Researcher: The target is Streptomyces immunity protein 50, of a polymorphic toxin system.

Target sequence: MQYKYRFMKGGVGLAADLSAHTEESESTPSTAVQIYQRLHVRLPTGHIYWKDAAWLSYGLSLHATELSPVDEGHLLVVVDSFTYPGADYRSEVAALAIDGWVHQSLNTPPCGISVSFDRSHRQFRFDWGPGMVPFNDDLPG

Starting binder: SEEEEVKEILEFIIQLEKKIKELIEEAKENKEGSEEEIKIIGPLISILKILYIFYDLEIKKIKQ

In silico complex, binder last:
């Protein structure tokens, strides 16, 4: 299932396309990363940038308590592809794309993620709800 | 270069480990932090696992 994330403000926008599907299993998936309890993610590691992979996993994790099976089985989210334009892209958009994908594909409620535009600095700001920003925006380089 | 990529991933790993450690200490000092710990710290540990996987892959590229 594909999800196309789009957010436009002024003449600048955020965009990314996520293709993913789910698999259910009785046992722990052997080629996946555990997100929380019985919820797992599989990433196309040879075809995805590491920072995008980190943000995809973070965005999925914000739904973890609602998605993780209780007492039986495992849910695996398989990311088939993640693509975006060459300009104006930020890796945080990966978390927004998978959030939208989960809501659309698995009928979960939104987890409180929002995006705004900072008029003073002419840049997008991301609000992750009660969560902590996984990376410091003030990192050098 | 692959060396620069490895260095950048490592910097993110170090920062994330520091943040996780700080959150664990805060949770110890606050009874209500156990619920926030599960919701916030768990996701960060998952991201750290991802970073280690990519770190290992990038190191292997350099060794070729």

Modeller: All structures and binding outcomes here are computed predictions, not assay measurements.

Researcher: The first trial is L57Q, in binder helix 2, where the leucine grazes target T45. Is it a gain-of-affinity substitution?

Modeller: No, predicted affinity falls, so the starting design stays the baseline. Glutamine finds no stable partner, and binder I50 and L51 lose some packing. A nonpolar side chain may support this end of the helix better.

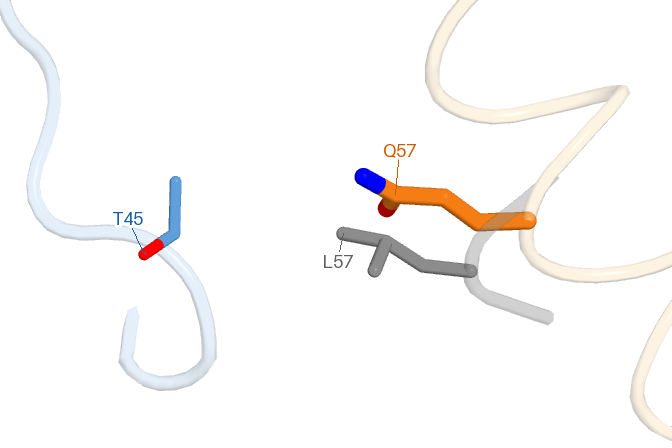
L57Q beside target T45, with the old side chain gray, the new one orange and target residues blue. Each close-up shows one of several predicted models, with close polar atoms joined by dashes; a bond that most other predictions lack is treated as absent in the text.

Researcher: In helix 2, I40 rests on target M132, L51 on W50 and F135, and F54 on T45, I48, W50 and A53. What is your verdict on I40F, L51F and F54Y together?

Modeller: Strongly unfavourable: predicted binding drops sharply, and no reliable complex emerges. Each substitution adds bulk, so crowding is plausible, but none can be singled out.

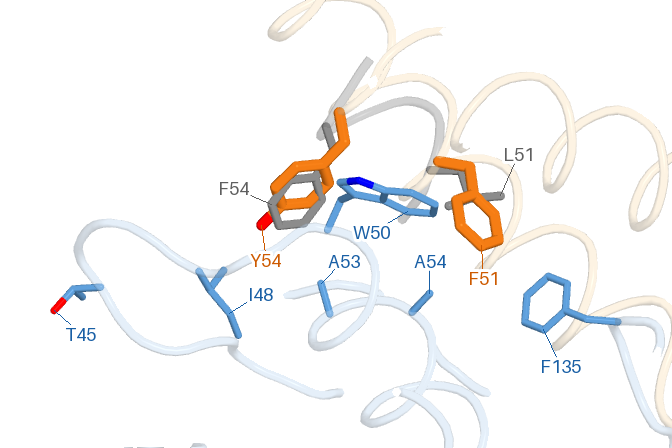
F54Y and L51F among target T45, I48, W50, A53 and F135.

Researcher: In helix 1, F12 packs against target W50, K51, F135 and L139, and K19 hydrogen-bonds to the V133 backbone. G42, in helix 2, skims target I35. How do F12Y, K19D and G42R affect complex formation?

Modeller: It is predicted to be disfavoured. Y12 adds a hydrogen bond to the target's P140 backbone and R42 reaches Y36, but D19 has no steady partner, and binder S46 trades its bonds to the target's strand for one to S57. Those losses may outweigh the gains.

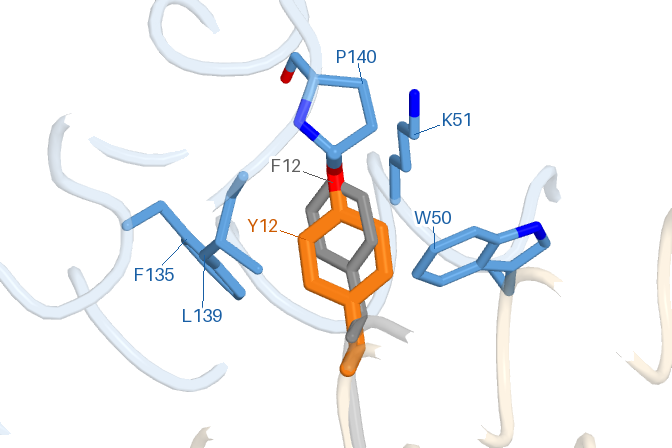
F12Y with target W50, K51, F135, L139 and P140.

Researcher: G42I, L51I and F54M revisit the glycine near target I35 and the pair against target W50. Is the target held more firmly than by the baseline?

Modeller: No, less firmly, the prediction says. I42 meets target Y36, I51 swaps F135 for A54, and M54 loses T45. The original leucine and aromatic ring may fill this hydrophobic patch better, though their effects are not separated.

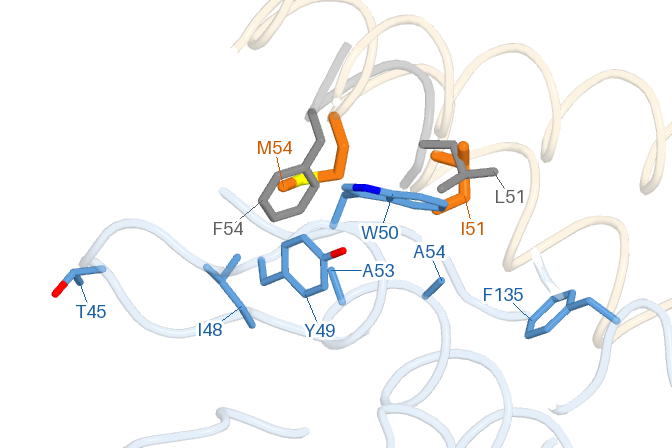
F54M and L51I near target T45, I48, W50, A54 and F135.

Researcher: I47, midway along helix 2, sits against target A54, Y58 and F135. Would I47V be preferred over the baseline?

Modeller: Yes, it is predicted to bind better and becomes the baseline. Valine keeps the same partners, while binder L44 gains Y58 and F135, and the S46 backbone bonds to target S57. Some contacts with target M132 and V133 fade. Removing a carbon probably lets the helix settle more snugly.

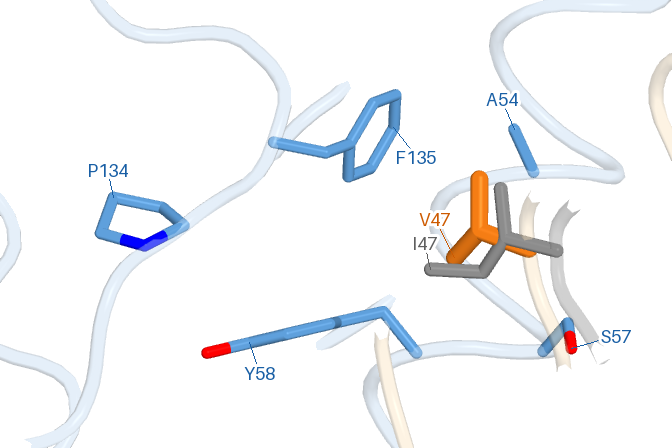
I47V among target A54, S57, Y58, P134 and F135.

Researcher: P43, in helix 2, now lies against target Y58, S61 and L62. What happens with P43E?

Modeller: Predicted binding deteriorates severely, with no dependable docking. A charged carboxylate may be costly to bury against this largely nonpolar patch.

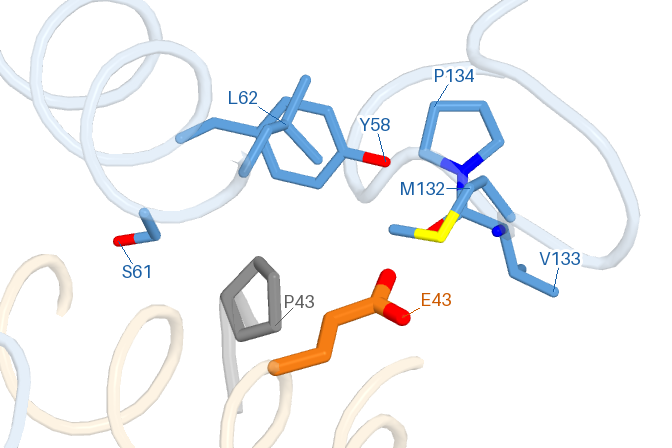
P43E laid onto the baseline's pose, near target Y58, S61 and L62.

Researcher: F12 covers target W50, K51, F135, L139 and P140. In helix 2, L44 touches target Y58 and F135, and I53 touches V33. Do F12L, L44A and I53Y gain affinity?

Modeller: No, predicted affinity falls steeply. L12 gives up K51 and P140, and neither A44 nor Y53 keeps a steady contact. Stripping hydrophobic packing from several places probably hurts, but the blame cannot be divided.

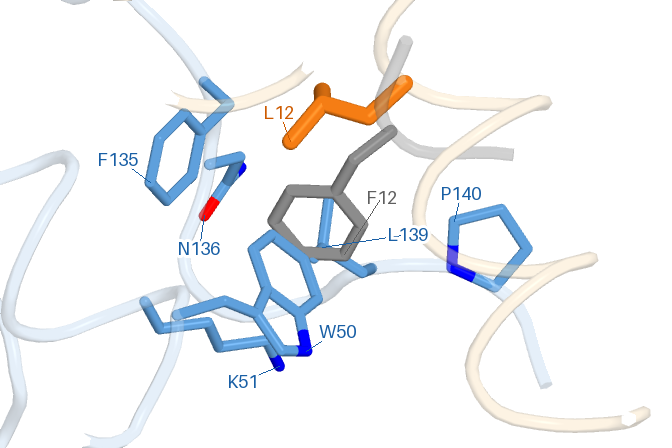
F12L with target W50, K51, F135, L139 and P140.

Researcher: E22 and I24, in helix 1, have no regular target partners. K49, in helix 2, touches target V33 and hydrogen-bonds to the Q34 backbone. Your verdict on E22D, I24E and K49R?

Modeller: Neutral; predicted binding is about flat, and the baseline stays. D22 and E24 remain off the interface. Arginine loses V33 but, being a hydrogen-bond donor like lysine, preserves the link to Q34.

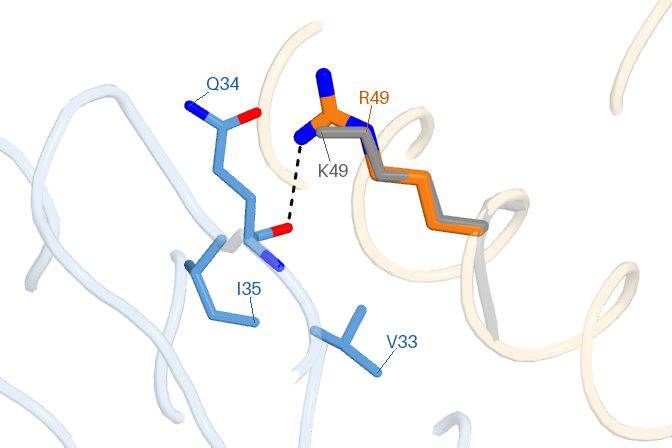
K49R beside target V33, Q34 and I35.

Researcher: I9, in helix 1, leans on target W50. Predict the effect of I9V on complex formation.

Modeller: It is predicted to be disfavoured. Valine still reaches W50, but binder E8 and F12 both lose target K51. The shorter side chain may brace helix 1 less well against the tryptophan.

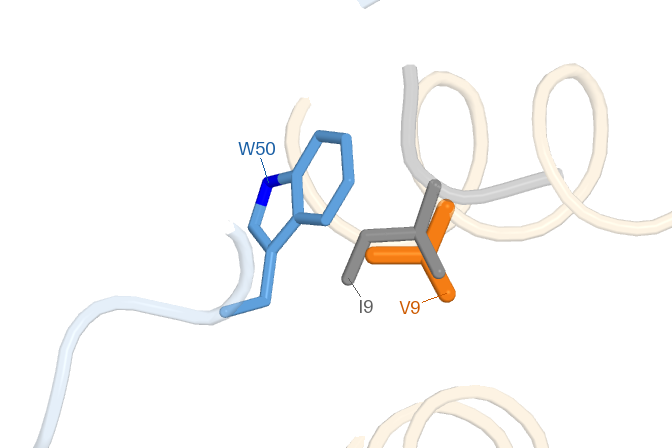
I9V against target W50.

Researcher: E8, in helix 1, packs against target W50 and forms a salt bridge with K51. K39, in helix 2, brushes target M132. Do E8A and K39M bind more firmly?

Modeller: No, about as firmly in the prediction, and neither is kept. Both new residues only graze the target, while binder E5 shifts from W50 to hydrogen-bond with Y49. The salt bridge seems dispensable, perhaps because that new bond compensates.

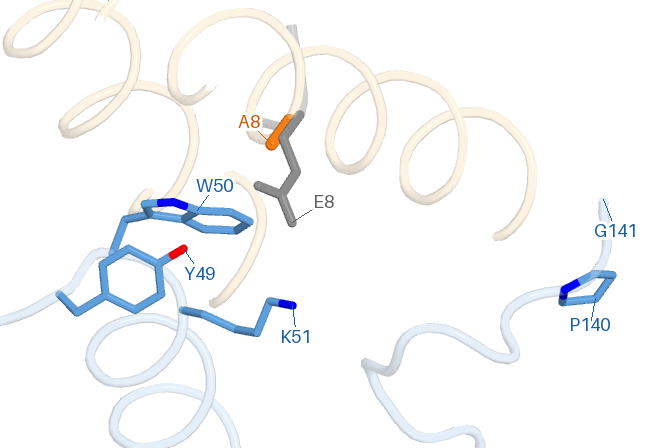
E8A near target Y49, W50 and K51.

Researcher: E8 still pairs with target K51, I40 now touches G131, and K49 holds V33 and Q34. Would E8D, I40R and K49A be preferred?

Modeller: No, the baseline is predicted to bind better. D8 loses the salt bridge, R40 lies on target M132, and A49 cannot bond to Q34. Since losing the bridge was tolerated before, the missing Q34 bond or the charge at position 40 is more suspect.

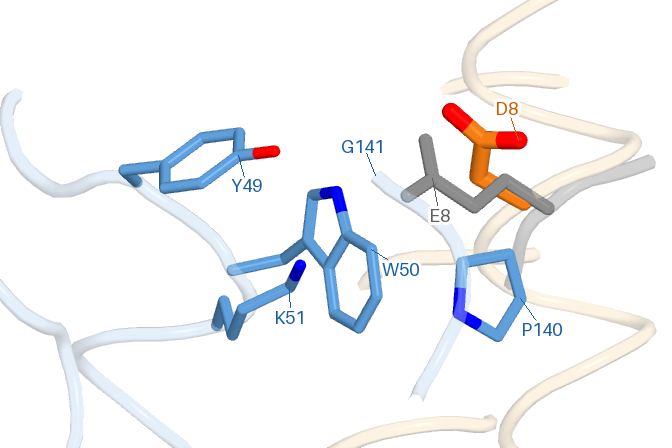
E8D near target W50, K51, P140 and G141.

Researcher: F12 sits on target W50 and F135, P43 on Y58, S61 and L62, and S46 hydrogen-bonds to I35 and S57. What happens with F12K, P43S and S46A?

Modeller: Predicted binding deteriorates badly, and the binder cannot be placed reliably. A charge between aromatic rings and a small polar residue at position 43 are both plausible causes.

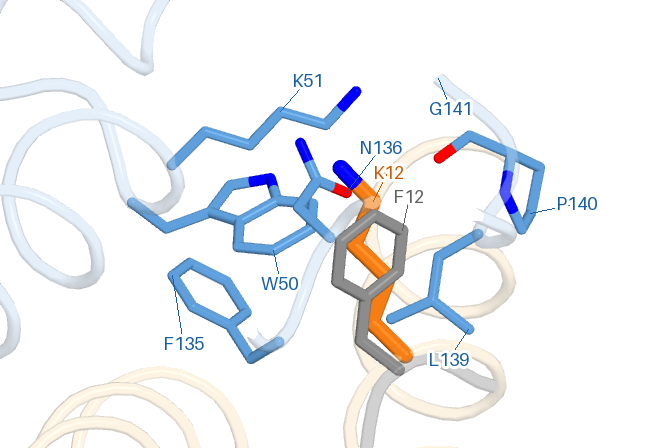
F12K laid onto the baseline's pose, near target W50, K51 and F135.

Researcher: L16, in helix 1, only just reaches target F135. Does L16V gain affinity?

Modeller: No, predicted affinity is essentially unchanged, so leucine stays. Valine packs more fully against F135, but binder E8 loses W50 and K51, and F54 loses T45. These shifts may cancel.

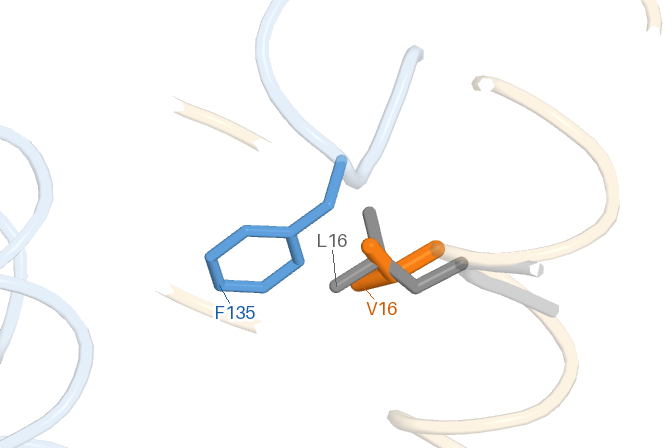
L16V beside target F135.

Researcher: What verdict would you give P43N, replacing the proline against target Y58, S61 and L62?

Modeller: Strongly unfavourable; predicted binding plunges, with no credible arrangement. Asparagine is uncharged, so charge cannot be this position's whole problem. Losing the ring's packing surface may matter.

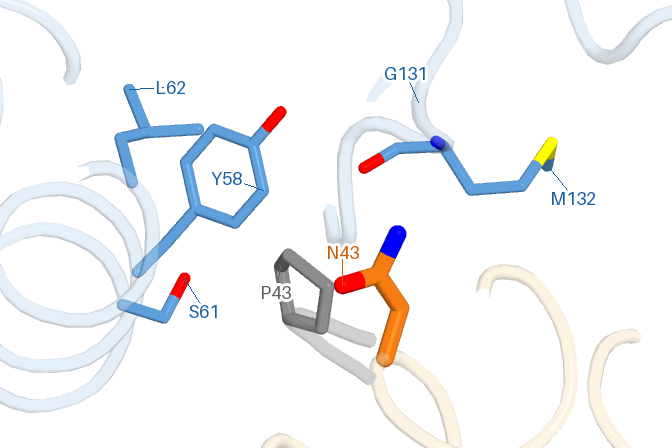
P43N near target Y58, S61, L62 and M132.

Researcher: In helix 2, S46 bonds to target I35 and S57, while I50 packs against V33, L43, A53 and S57. How do S46A and I50T affect complex formation?

Modeller: It is predicted to be favoured, and both enter the baseline. A46 packs against I35, while T50 lies on target A53 and A54 and hydrogen-bonds to S57. Threonine's methyl and hydroxyl seem suited to that mixed surface, though the pair shares the credit.

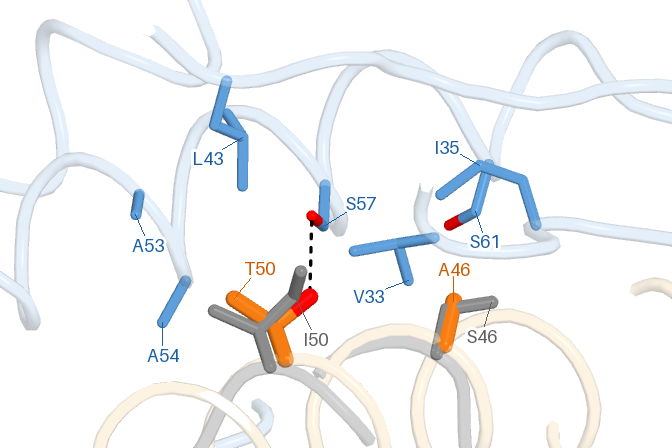
I50T and S46A with target I35, A53, A54 and S57.

Researcher: P43 retains target Y58, S61 and L62, and K49 hydrogen-bonds to Q34. Do P43H and K49R hold the target more firmly?

Modeller: No, far less firmly by prediction, with no trustworthy placement. K49R was tolerated earlier, so histidine may fit poorly in this particular design.

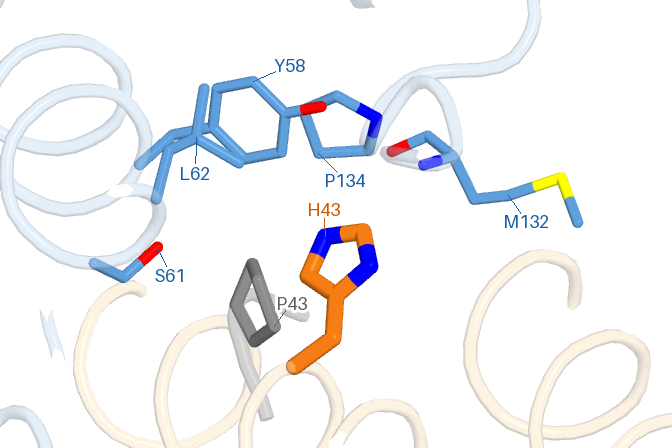
P43H laid onto the baseline's pose, near target Y58, S61 and L62.

Researcher: In helix 1, E11 has no steady partner, and F12 touches target W50, K51, F135 and P140. K49 still bonds to target Q34. Would E11S, F12A and K49R be preferred?

Modeller: Yes, the variant is predicted to bind better and becomes the baseline. S11 stays off the interface, A12 retains W50 and F135, and R49 both bonds to and packs against Q34. Alanine might let helix 1 approach more closely, but the contacts do not clearly explain the gain.

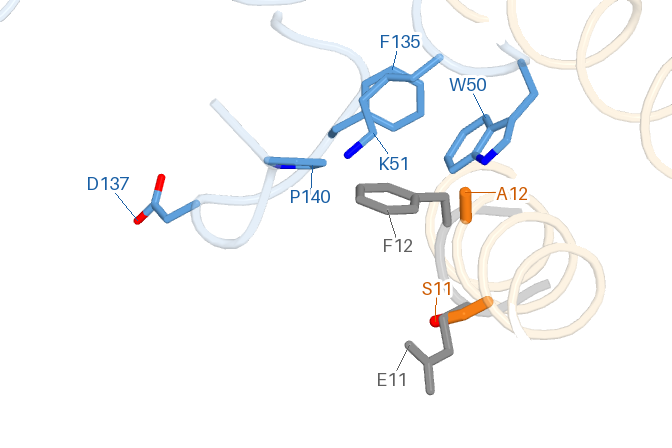
F12A and E11S near target W50, K51 and F135.

Researcher: L16 now touches target P134, P43 covers Y58, S61 and L62, and I53 skims V33. What happens with L16V, P43H and I53L?

Modeller: Predicted binding improves, and all are kept. V16 spans target P134 and F135, H43 keeps proline's partners, and L53 grazes V33 and T45. Binder Q15 and K19 also gain contacts along the target's P134–N136 loop. Histidine's ring apparently fits now, perhaps because the other substitutions reseat the helices; no single substitution can claim the gain.

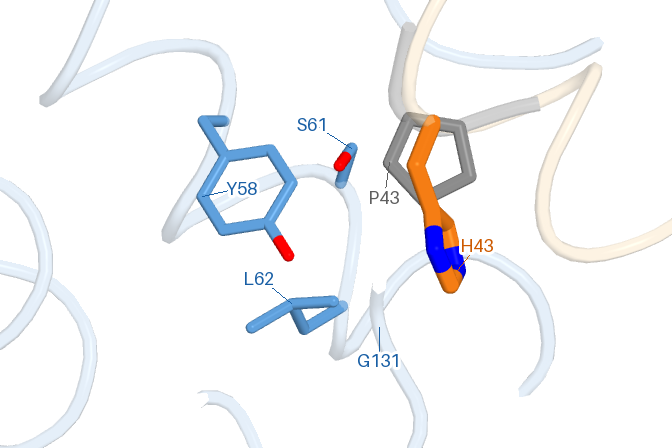
P43H with target Y58, S61, L62 and G131.

Researcher: Which design is best overall?

Modeller: That last one, predicted to bind far better than the start, with a confidently modelled interface. It carries E11S, F12A, L16V, P43H, S46A, I47V, K49R, I50T and I53L.

Final binder: SEEEEVKEILSAIIQVEKKIKELIEEAKENKEGSEEEIKIIGHLIAVLRTLYLFYDLEIKKIKQ

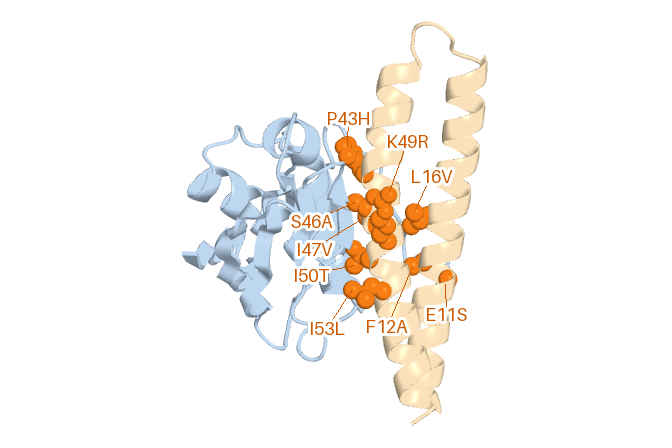
The final complex, with the target pale blue, the binder pale orange and side chains differing from the start as orange spheres.

Researcher: What does this target want from a binder?

Modeller: The predictions favour well-fitted nonpolar packing around target W50 and the P134–F135 loop. Binder I9, L44, L51 and F54 supply the larger side chains, while A12, V16 and V47 can be compact. A46 with T50 suits the surface from target I35 to S57, and long donors at binder positions 19 and 49 reach the target's V133 and Q34 backbones.

Against target Y58, S61 and L62, binder position 43 favours a ring: proline, or histidine in a suitable setting. The predictions argue against glutamate or asparagine there, shortening I9, making L57 polar, and enlarging positions 40, 51 and 54 together.